Side-chain replacements in an antibody Fv against a DUF4440 domain-containing protein

The target is a DUF4440 domain-containing protein: MSARDESGRTIDQAEEAIQAAMRASDLAELDLLIADDLAFSGPDGAVVGKAADLEAHRTGATRFERIEETLRRTTETPEGGTTETTAVATVWNEGRWVDVSLRWVRDWRIIDGRWQVASGSVTILG

The starting Fv, numbered sequentially along each chain: VH: EVQLVQSGAEVKKPGASVKVSCKASGYSINSHATHWVRQAPGQGLEWIGGIIIVFDKTIYRRKFQGRVTMTADTSTSTVYMELSSLRSEDTAVYYCARQYDLYFDYWGQGTLVTVSS VL: DVQVTQSPSSLSASVGDRVTITCRSSQSLLSRHGNNSLSWYLHKPGKAPQLLIYEVSNRASGVPDRFSGSGSGTDFTLTISSLQPEDFATYYCMQYYQGRRTFGQGTKVEIK

Modelled complex:
């Protein structure tokens, strides 16, 4: 029933893959999972593109020790779909790991045979 | 239960700096961005900038870039705003505000900063 | 920076009057998800500002039904359907499109 990309991934498996790539700072996998025209809203509402997002992972400005999902809602459409996830994350901040609750919304499309995030947002929940 | 309590009024001379504190209770300052907004006498509200502590990110209104610095001390649950090279136009009440989603749900009581010779 | 301009700058009204305040943005505040990045705040002298409306039309917790918001794109409206004594204050719209915030210049609502 769920649409699959050329590697056989469902949208939920793509969501699992991007979370794993974020935990590992896997730049190669992030590059494959993020659309070139990405428009991503950070927790302050600022919109960043793919290059800035990858750079944050490359430099360690964005580092996750843990992303422990507590809730997921997936909506599929003919064009792709949307994942909304709530997680407890552990992020690196100036010499410390800090726990924070986050909500990601990701809009996925199949581009060049792969699920890719074209837009999304992150919200700090607490 | 959420509360933001700011430091007291300041009187400064032109060219000095001021550092205003905003102590949060009822939540973790890592869990919400904190913003600073001011109101000069007879004027409207003016956004200065904000800080997201958990991601070590600041964003400042362009007119304040280079004169403002926002920092935090999570051990005391306190956010700071420092404004340098003060001018008489910087006389204002300065508010801290907690971001919820993308808007401001709780505000501090305000801190009057007076810049006079 | 995205600018927002309010109209009128001030008005005089009586208890029970319908009050309308407009906010116009220098560019569209509409996101690709159909949300508009605009909120409304109330400010009384000696008090901290108070959130009234977020995302154009949603009342914040505890805000009475007489407050409503509408609009899209560049043009937005705050309406007070029946003005009450506690509603005499200055009202501000704020845009938060793409991270940086800008307040309107304010609309002072005074008792006639």
């Amino acid at each position: 029933m769920s649409a699959r990309d050329e590697s056989g991934r469902t949208i939920d498996q793509a969501e699992e893959a991007i979370q794993a790539a974020m935990r590992a700072s896997d730049l190669a996998e992030l590059d494959l999972l993020i659309a070139d025209d990405l428009a991503f809203s950070g927790p302050d509402g600022a919109v960043v593109g793919k290059a800035a997002d990858l750079e944050a992972h490359r430099t360690g400005a964005t580092r996750f020790e843990r992303i422990e999902e507590t809730l997921r809602r997936t909506t599929e459409t003919p064009e792709g779909g949307t994942t909304e996830t709530t997680a407890v994350a552990t992020v690196w901040n100036e010499g410390r790991w800090v726990d924070v609750s986050l909500r990601w919304v990701r809009d996925w499309r199949i581009i060049d045979g792969r699920w890719q995030v074209a837009s999304g947002s992150v919200t700090i929940l607490g | 239960e959420v509360q933001l309590v700011q430091s007291g009024a300041e009187v400064k001379k032109p060219g000095a700096s001021v550092k205003v504190s905003c102590k949060a209770s009822g939540y973790s300052i890592n869990s919400h961005a904190t913003h600073w907004v001011r109101q000069a006498p007879g004027q409207g509200l003016e956004w200065i900038g904000g800080i997201i502590i958990v991601f070590d990110k600041t964003i400042y209104r362009r007119k304040f870039q280079g004169r403002v610095t926002m920092t935090a001390d999570t051990s005391t649950s306190t956010v700071y705003m420092e404004l340098s090279s003060l001018r008489s136009e910087d006389t204002a009440v300065y508010y801290c505000a907690r971001q919820y989603d993308l808007y401001f749900d709780y505000w501090g009581q305000g801190t009057l900063v007076t810049v006079s010779s | 920076d995205v600018q927002v301009t309010q109209s009128p700058s001030s008005l005089s009204a009586s208890v029970g009057d319908r009050v309308t305040i407009t906010c116009r943005s220098s560019q569209s505040l509409l996101s690709r998800h159909g949300n508009n990045s605009l909120s409304w705040y109330l400010h009384k002298p000696g008090k901290a500002p108070q959130l009234l409306i977020y995302e154009v039309s949603n009342r914040a917790s505890g805000v009475p039904d007489r407050f409503s918001g509408s609009g899209s794109g560049t043009d937005f409206t705050l309406t007070i359907s029946s003005l009450q004594p506690e509603d005499f204050a200055t009202y501000y719209c704020m845009q938060y499109y793409q991270g940086r915030r800008t307040f309107g210049q304010g609309t002072k609502v005074e008792i006639k």

Nothing here is measured in a lab: structures and outcomes alike are computed predictions.

The first candidate, heavy-chain V54T, shows poorer predicted binding than the starting template. Val54, in CDR-H2, rests against target Val91, Val98 and Val100, whereas the threonine variant cannot be placed reliably. The side chains are similar in shape, so the likely cost is a hydroxyl in a hydrophobic patch.

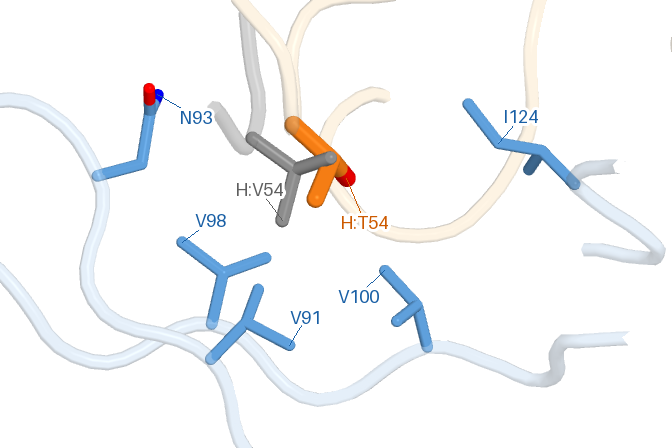
Heavy-chain V54T, with the old side chain gray, the new one orange, and target residues including Val91, Val98 and Val100 blue. Here and below, any dashes link polar atoms that lie close in one sampled model; the text follows the consensus of the predictions, so the two can differ.

Computed for heavy-chain V54F: weaker binding to the target. Phenylalanine keeps the position hydrophobic, yet no dependable complex emerges. Its ring may be too large for the space among the target valines.

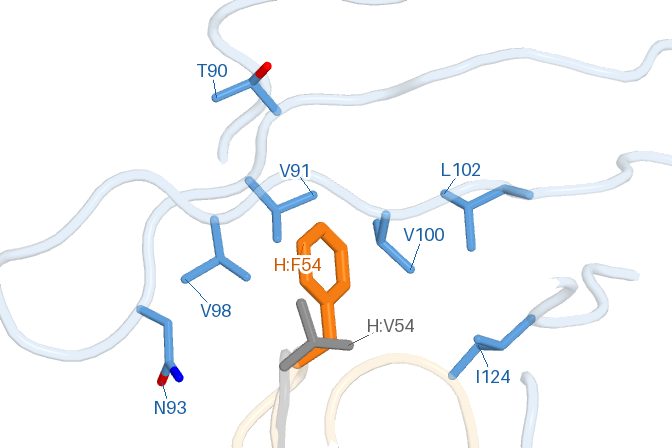
Heavy-chain V54F laid onto the template's pose, near target Val91, Val98 and Val100.

Bearing heavy-chain N30D + light-chain G34N, the binder is predicted to bind much more strongly, and this candidate becomes the template. In CDR-H1, Asp30 keeps the asparagine's contact with target Val98 and adds a salt bridge to target Arg96. Light-chain position 34, in CDR-L1, has no lasting contact before or after. The gain comes despite heavy-chain Gln99 losing its hydrogen bond to target Pro43, and light-chain Gln98 and Gly99 releasing target Val47 and Gly45. The charge pair is a plausible cause, but neither replacement is tested alone.

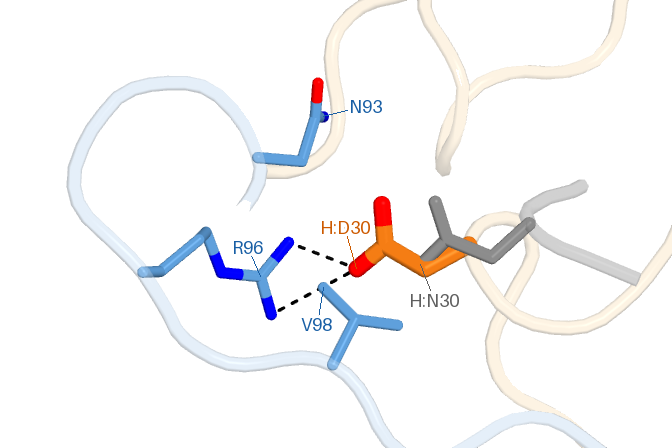
Heavy-chain N30D with target Asn93, Arg96 and Val98.

Heavy-chain S31R is expected to weaken binding, though with some doubt. Ser31, in CDR-H1, only grazes target Asp99, Val100, Ile124 and Gly126. Arginine lies against Asp99 and Gly126 and hydrogen-bonds to the Asp99 backbone. These added contacts do not explain the probable loss.

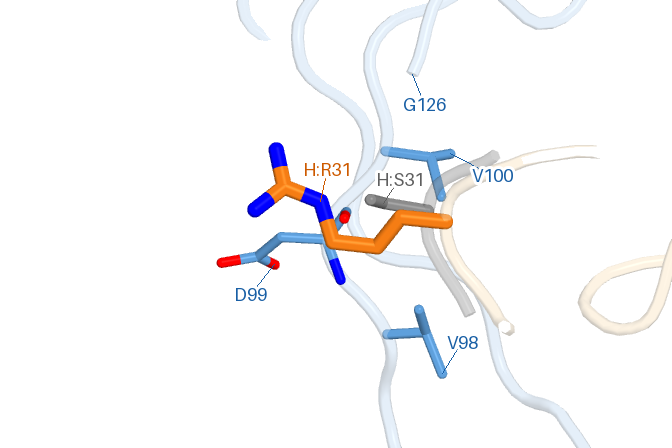
Heavy-chain S31R with target Asp99, Val100 and Gly126.

Against the template, heavy-chain S31H + F55Y loses heavily on predicted affinity. Ser31 makes only light contact, while Phe55 in CDR-H2 sits against target Pro43, Val91 and Leu102. The candidate has no trustworthy pose. Added bulk at 31 or a hydroxyl in the nonpolar site at 55 could be responsible.

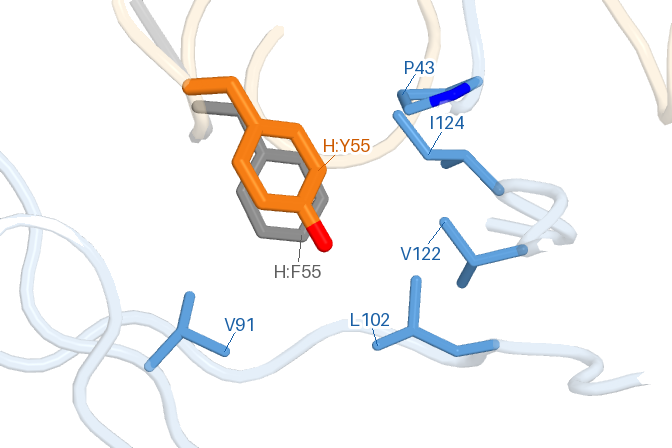
Heavy-chain F55Y with target Pro43, Val91 and Leu102.

Relative to the template, heavy-chain V54Y makes the modelled interaction much weaker. Valine's fit against target Val91, Val98 and Val100 gives way to an uncertain placement. As with phenylalanine, an aromatic ring seems more than this patch can hold.

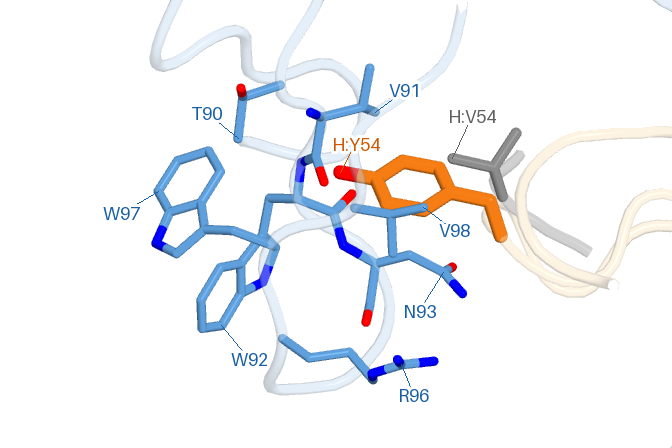
Heavy-chain V54Y laid onto the template's pose, near target Val91, Asn93 and Val98.

The heavy-chain V54I + F55W candidate shows poorer computed binding. Ile54 retains the target valines and also reaches target Ile124, while Trp55 meets the same residues as phenylalanine. The contacts reveal no loss; crowding by either enlarged side chain is one possibility.

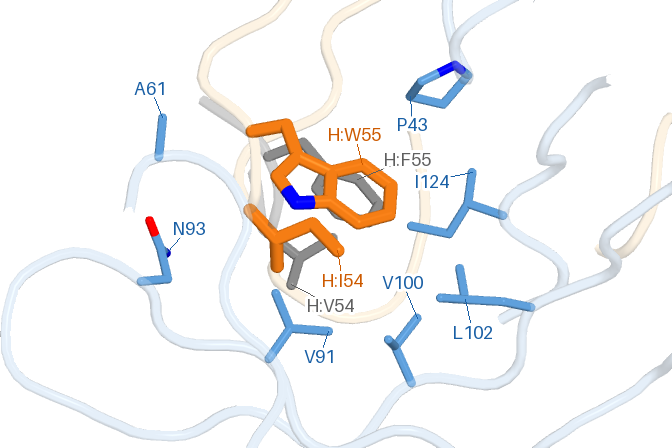
Heavy-chain V54I + F55W with target Pro43, Val91, Val100, Leu102 and Ile124.

Computed for heavy-chain Y100A: essentially unaltered binding. Tyr100, in CDR-H3, leans on target Leu125, which alanine hardly reaches. The ring apparently contributes little, but without a gain the template keeps it.

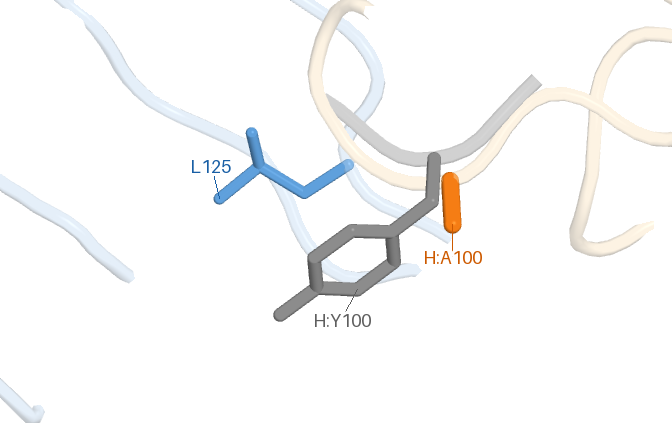
Heavy-chain Y100A with target Leu125.

Bearing heavy-chain V54L, the binder is predicted to bind far less strongly. Leucine still meets the target valines and adds target Asn93, but neighbouring heavy-chain Phe55 loses contact with target Val91. A longer, differently branched side chain may disturb how the loop seats.

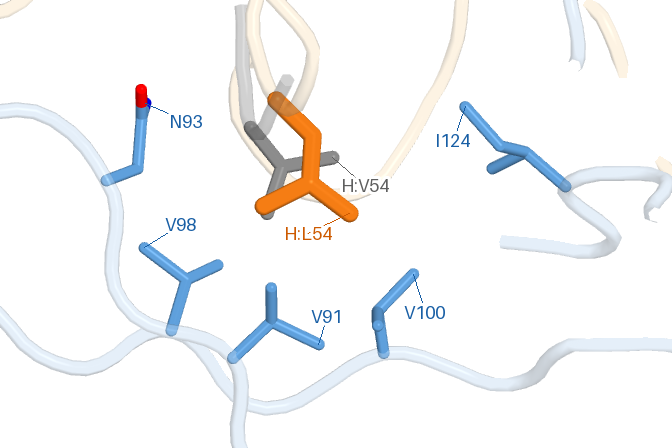
Heavy-chain V54L with target Val91, Asn93, Val98 and Val100.

Heavy-chain D56N is expected to improve binding, and it joins the template. Asp56, in CDR-H2, holds a negative charge close to target Glu94. Asparagine is neutral, similar in size, and hydrogen-bonds to target Asn93. Relief of repulsion and the new bond probably both help.

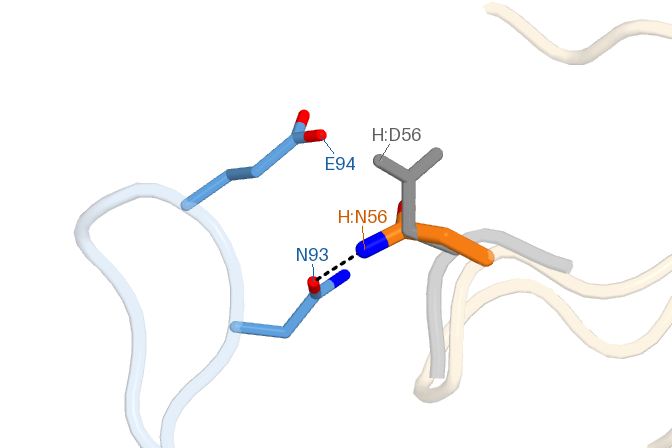
Heavy-chain D56N with target Asn93 and Glu94.

Against the new template, heavy-chain Y100D roughly ties on predicted affinity and is not kept. Tyrosine and aspartate each merely brush target Leu125 and Gly126. Together with the alanine result, this suggests a tolerant position.

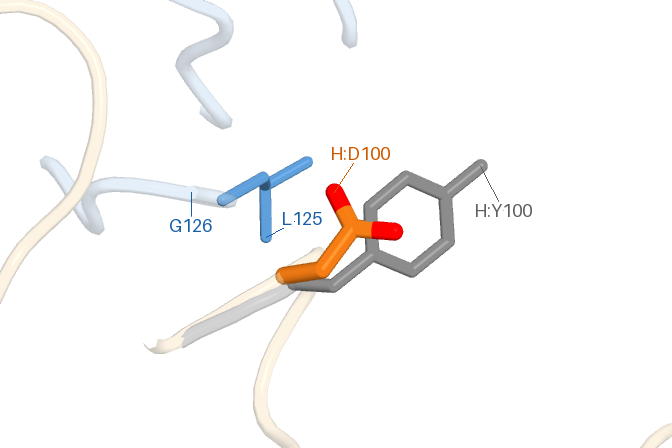
Heavy-chain Y100D with target Leu125 and Gly126.

Relative to the template, heavy-chain A33R + I53V makes the computed interaction far weaker. Ala33 in CDR-H1 and Ile53 in CDR-H2 use their backbones to hydrogen-bond with target Gly126 and Asn93, respectively. The candidate finds no reliable placement. Arginine may obstruct the close approach to Gly126, though its effect cannot be separated from the valine's.

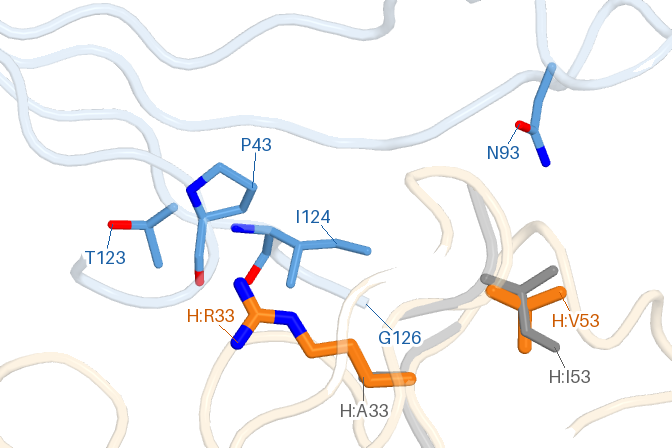
Heavy-chain A33R + I53V laid onto the template's pose, near target Asn93, Ile124 and Gly126.

The heavy-chain Q99H candidate shows much poorer predicted binding. Gln99, in CDR-H3, hydrogen-bonds to the backbone of target Ile124 and Gly126; histidine keeps only the Ile124 bond. Heavy-chain Ser31 and Ala33 also lose their bonds to target Asp99 and Gly126, and heavy-chain Asn56 switches from target Asn93 to Glu94. New packing against target Asp44 and Leu125 does not compensate. The rigid ring probably cannot reproduce the reach of glutamine's amide.

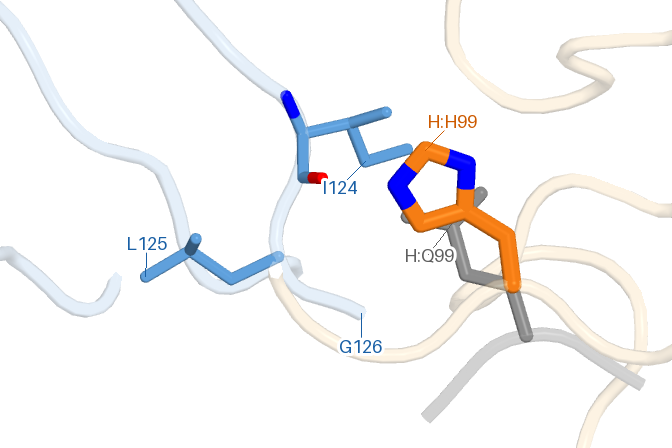
Heavy-chain Q99H with target Ile124, Leu125 and Gly126.

Computed for heavy-chain S31Y: much weaker binding. Tyrosine preserves serine's hydrogen bond to the target Asp99 backbone and adds packing against target Asp99, Val100 and Gly126, but the binder shifts. Heavy-chain Ala33 loses its bond to Gly126, and heavy-chain Asp30 leaves target Val98, while other contacts form at target Pro43 and Asp44. The ring appears to gain its contacts by displacing its neighbours.

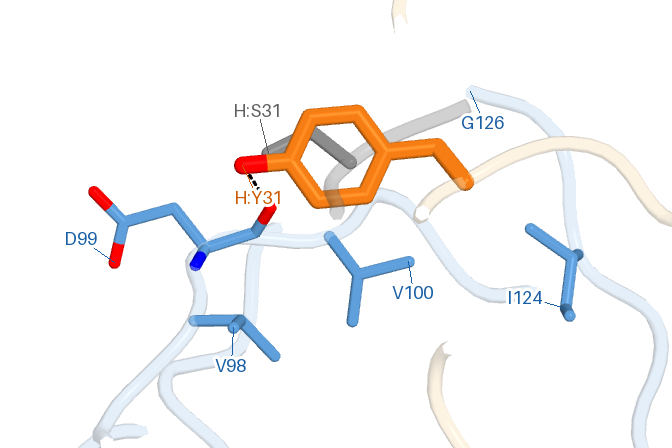
Heavy-chain S31Y with target Val98, Asp99, Val100 and Gly126.

Bearing heavy-chain I53T + Q99S, the binder is modelled as binding less strongly. Thr53 keeps the backbone hydrogen bond to target Asn93, but Ser99 makes no persistent contact. Heavy-chain Ser31, Ala33 and Asp101 lose their bonds to target Asp99, Gly126 and Leu125, respectively. Serine is probably too short to stand in for glutamine, although the replacement at 53 may contribute.

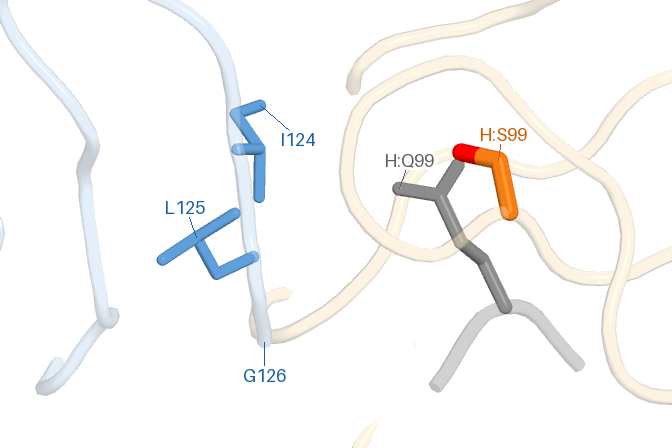
Heavy-chain Q99S with target Ile124, Leu125 and Gly126.

Against the template, heavy-chain V54I + light-chain R32L loses by a wide margin on predicted affinity. Ile54 keeps target Val98 but trades Val91 for Val100. In CDR-L1, leucine gives up Arg32's salt bridge to target Asp107 and only skims the surface. Heavy-chain Ser31 and Ala33 lose their hydrogen bonds, and heavy-chain Ile59 leaves target Asp44. Either the missing charge or the altered packing could drive the loss.

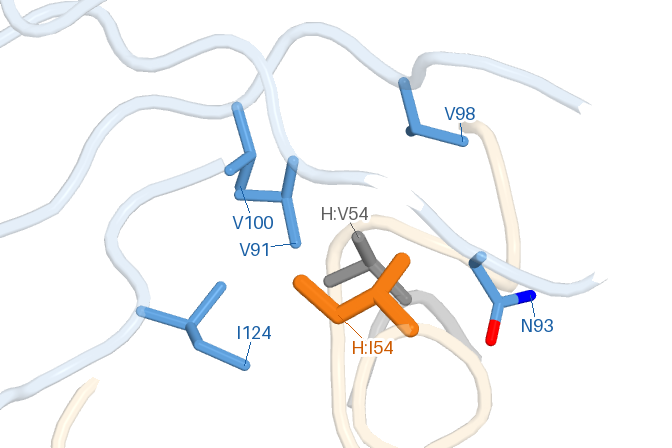
Heavy-chain V54I with target Val91, Val98 and Val100.

The best design carries heavy-chain N30D + D56N and light-chain G34N. It has a confidently modelled interface and is predicted to bind far better than the start: VH: EVQLVQSGAEVKKPGASVKVSCKASGYSIDSHATHWVRQAPGQGLEWIGGIIIVFNKTIYRRKFQGRVTMTADTSTSTVYMELSSLRSEDTAVYYCARQYDLYFDYWGQGTLVTVSS VL: DVQVTQSPSSLSASVGDRVTITCRSSQSLLSRHNNNSLSWYLHKPGKAPQLLIYEVSNRASGVPDRFSGSGSGTDFTLTISSLQPEDFATYYCMQYYQGRRTFGQGTKVEIK

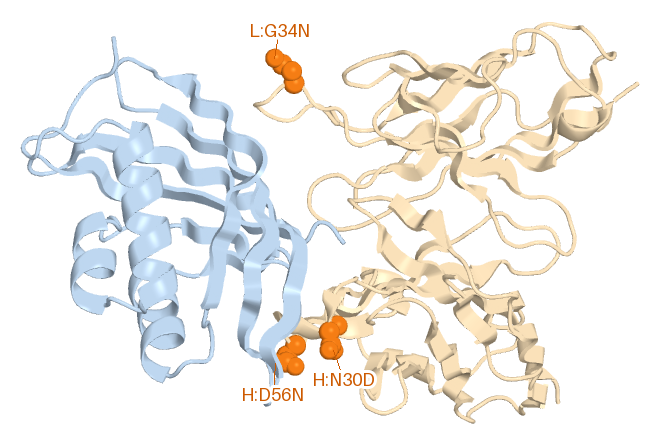
The final complex, with the target pale blue, the binder pale orange, and side chains that differ from the start as orange spheres.

The predictions favor a closely fitted hydrophobic CDR-H2, with heavy-chain Val54 against target Val91 and Val98, and heavy-chain Phe55 against target Pro43, Val91 and Leu102. Position 54 suits a small, nonpolar side chain: threonine, leucine, phenylalanine and tyrosine each fare worse. Isoleucine there, and larger rings at 55, lose too, but appear only in paired replacements.

Around this core, they favor matching the target's charges: aspartate at heavy-chain 30 facing target Arg96, a neutral amide at heavy-chain 56 beside target Asn93 and Glu94, and arginine at light-chain 32 facing target Asp107. Only the preference at 56 is isolated.

At the target's C-terminal Ile124 to Gly126, they favor glutamine at heavy-chain 99, alongside backbone hydrogen bonds from heavy-chain Ala33 and Asp101. Heavy-chain 100 tolerates alanine or aspartate. Bulk is best avoided at heavy-chain 31, and possibly 33, since extra contacts can come at the expense of these hydrogen bonds.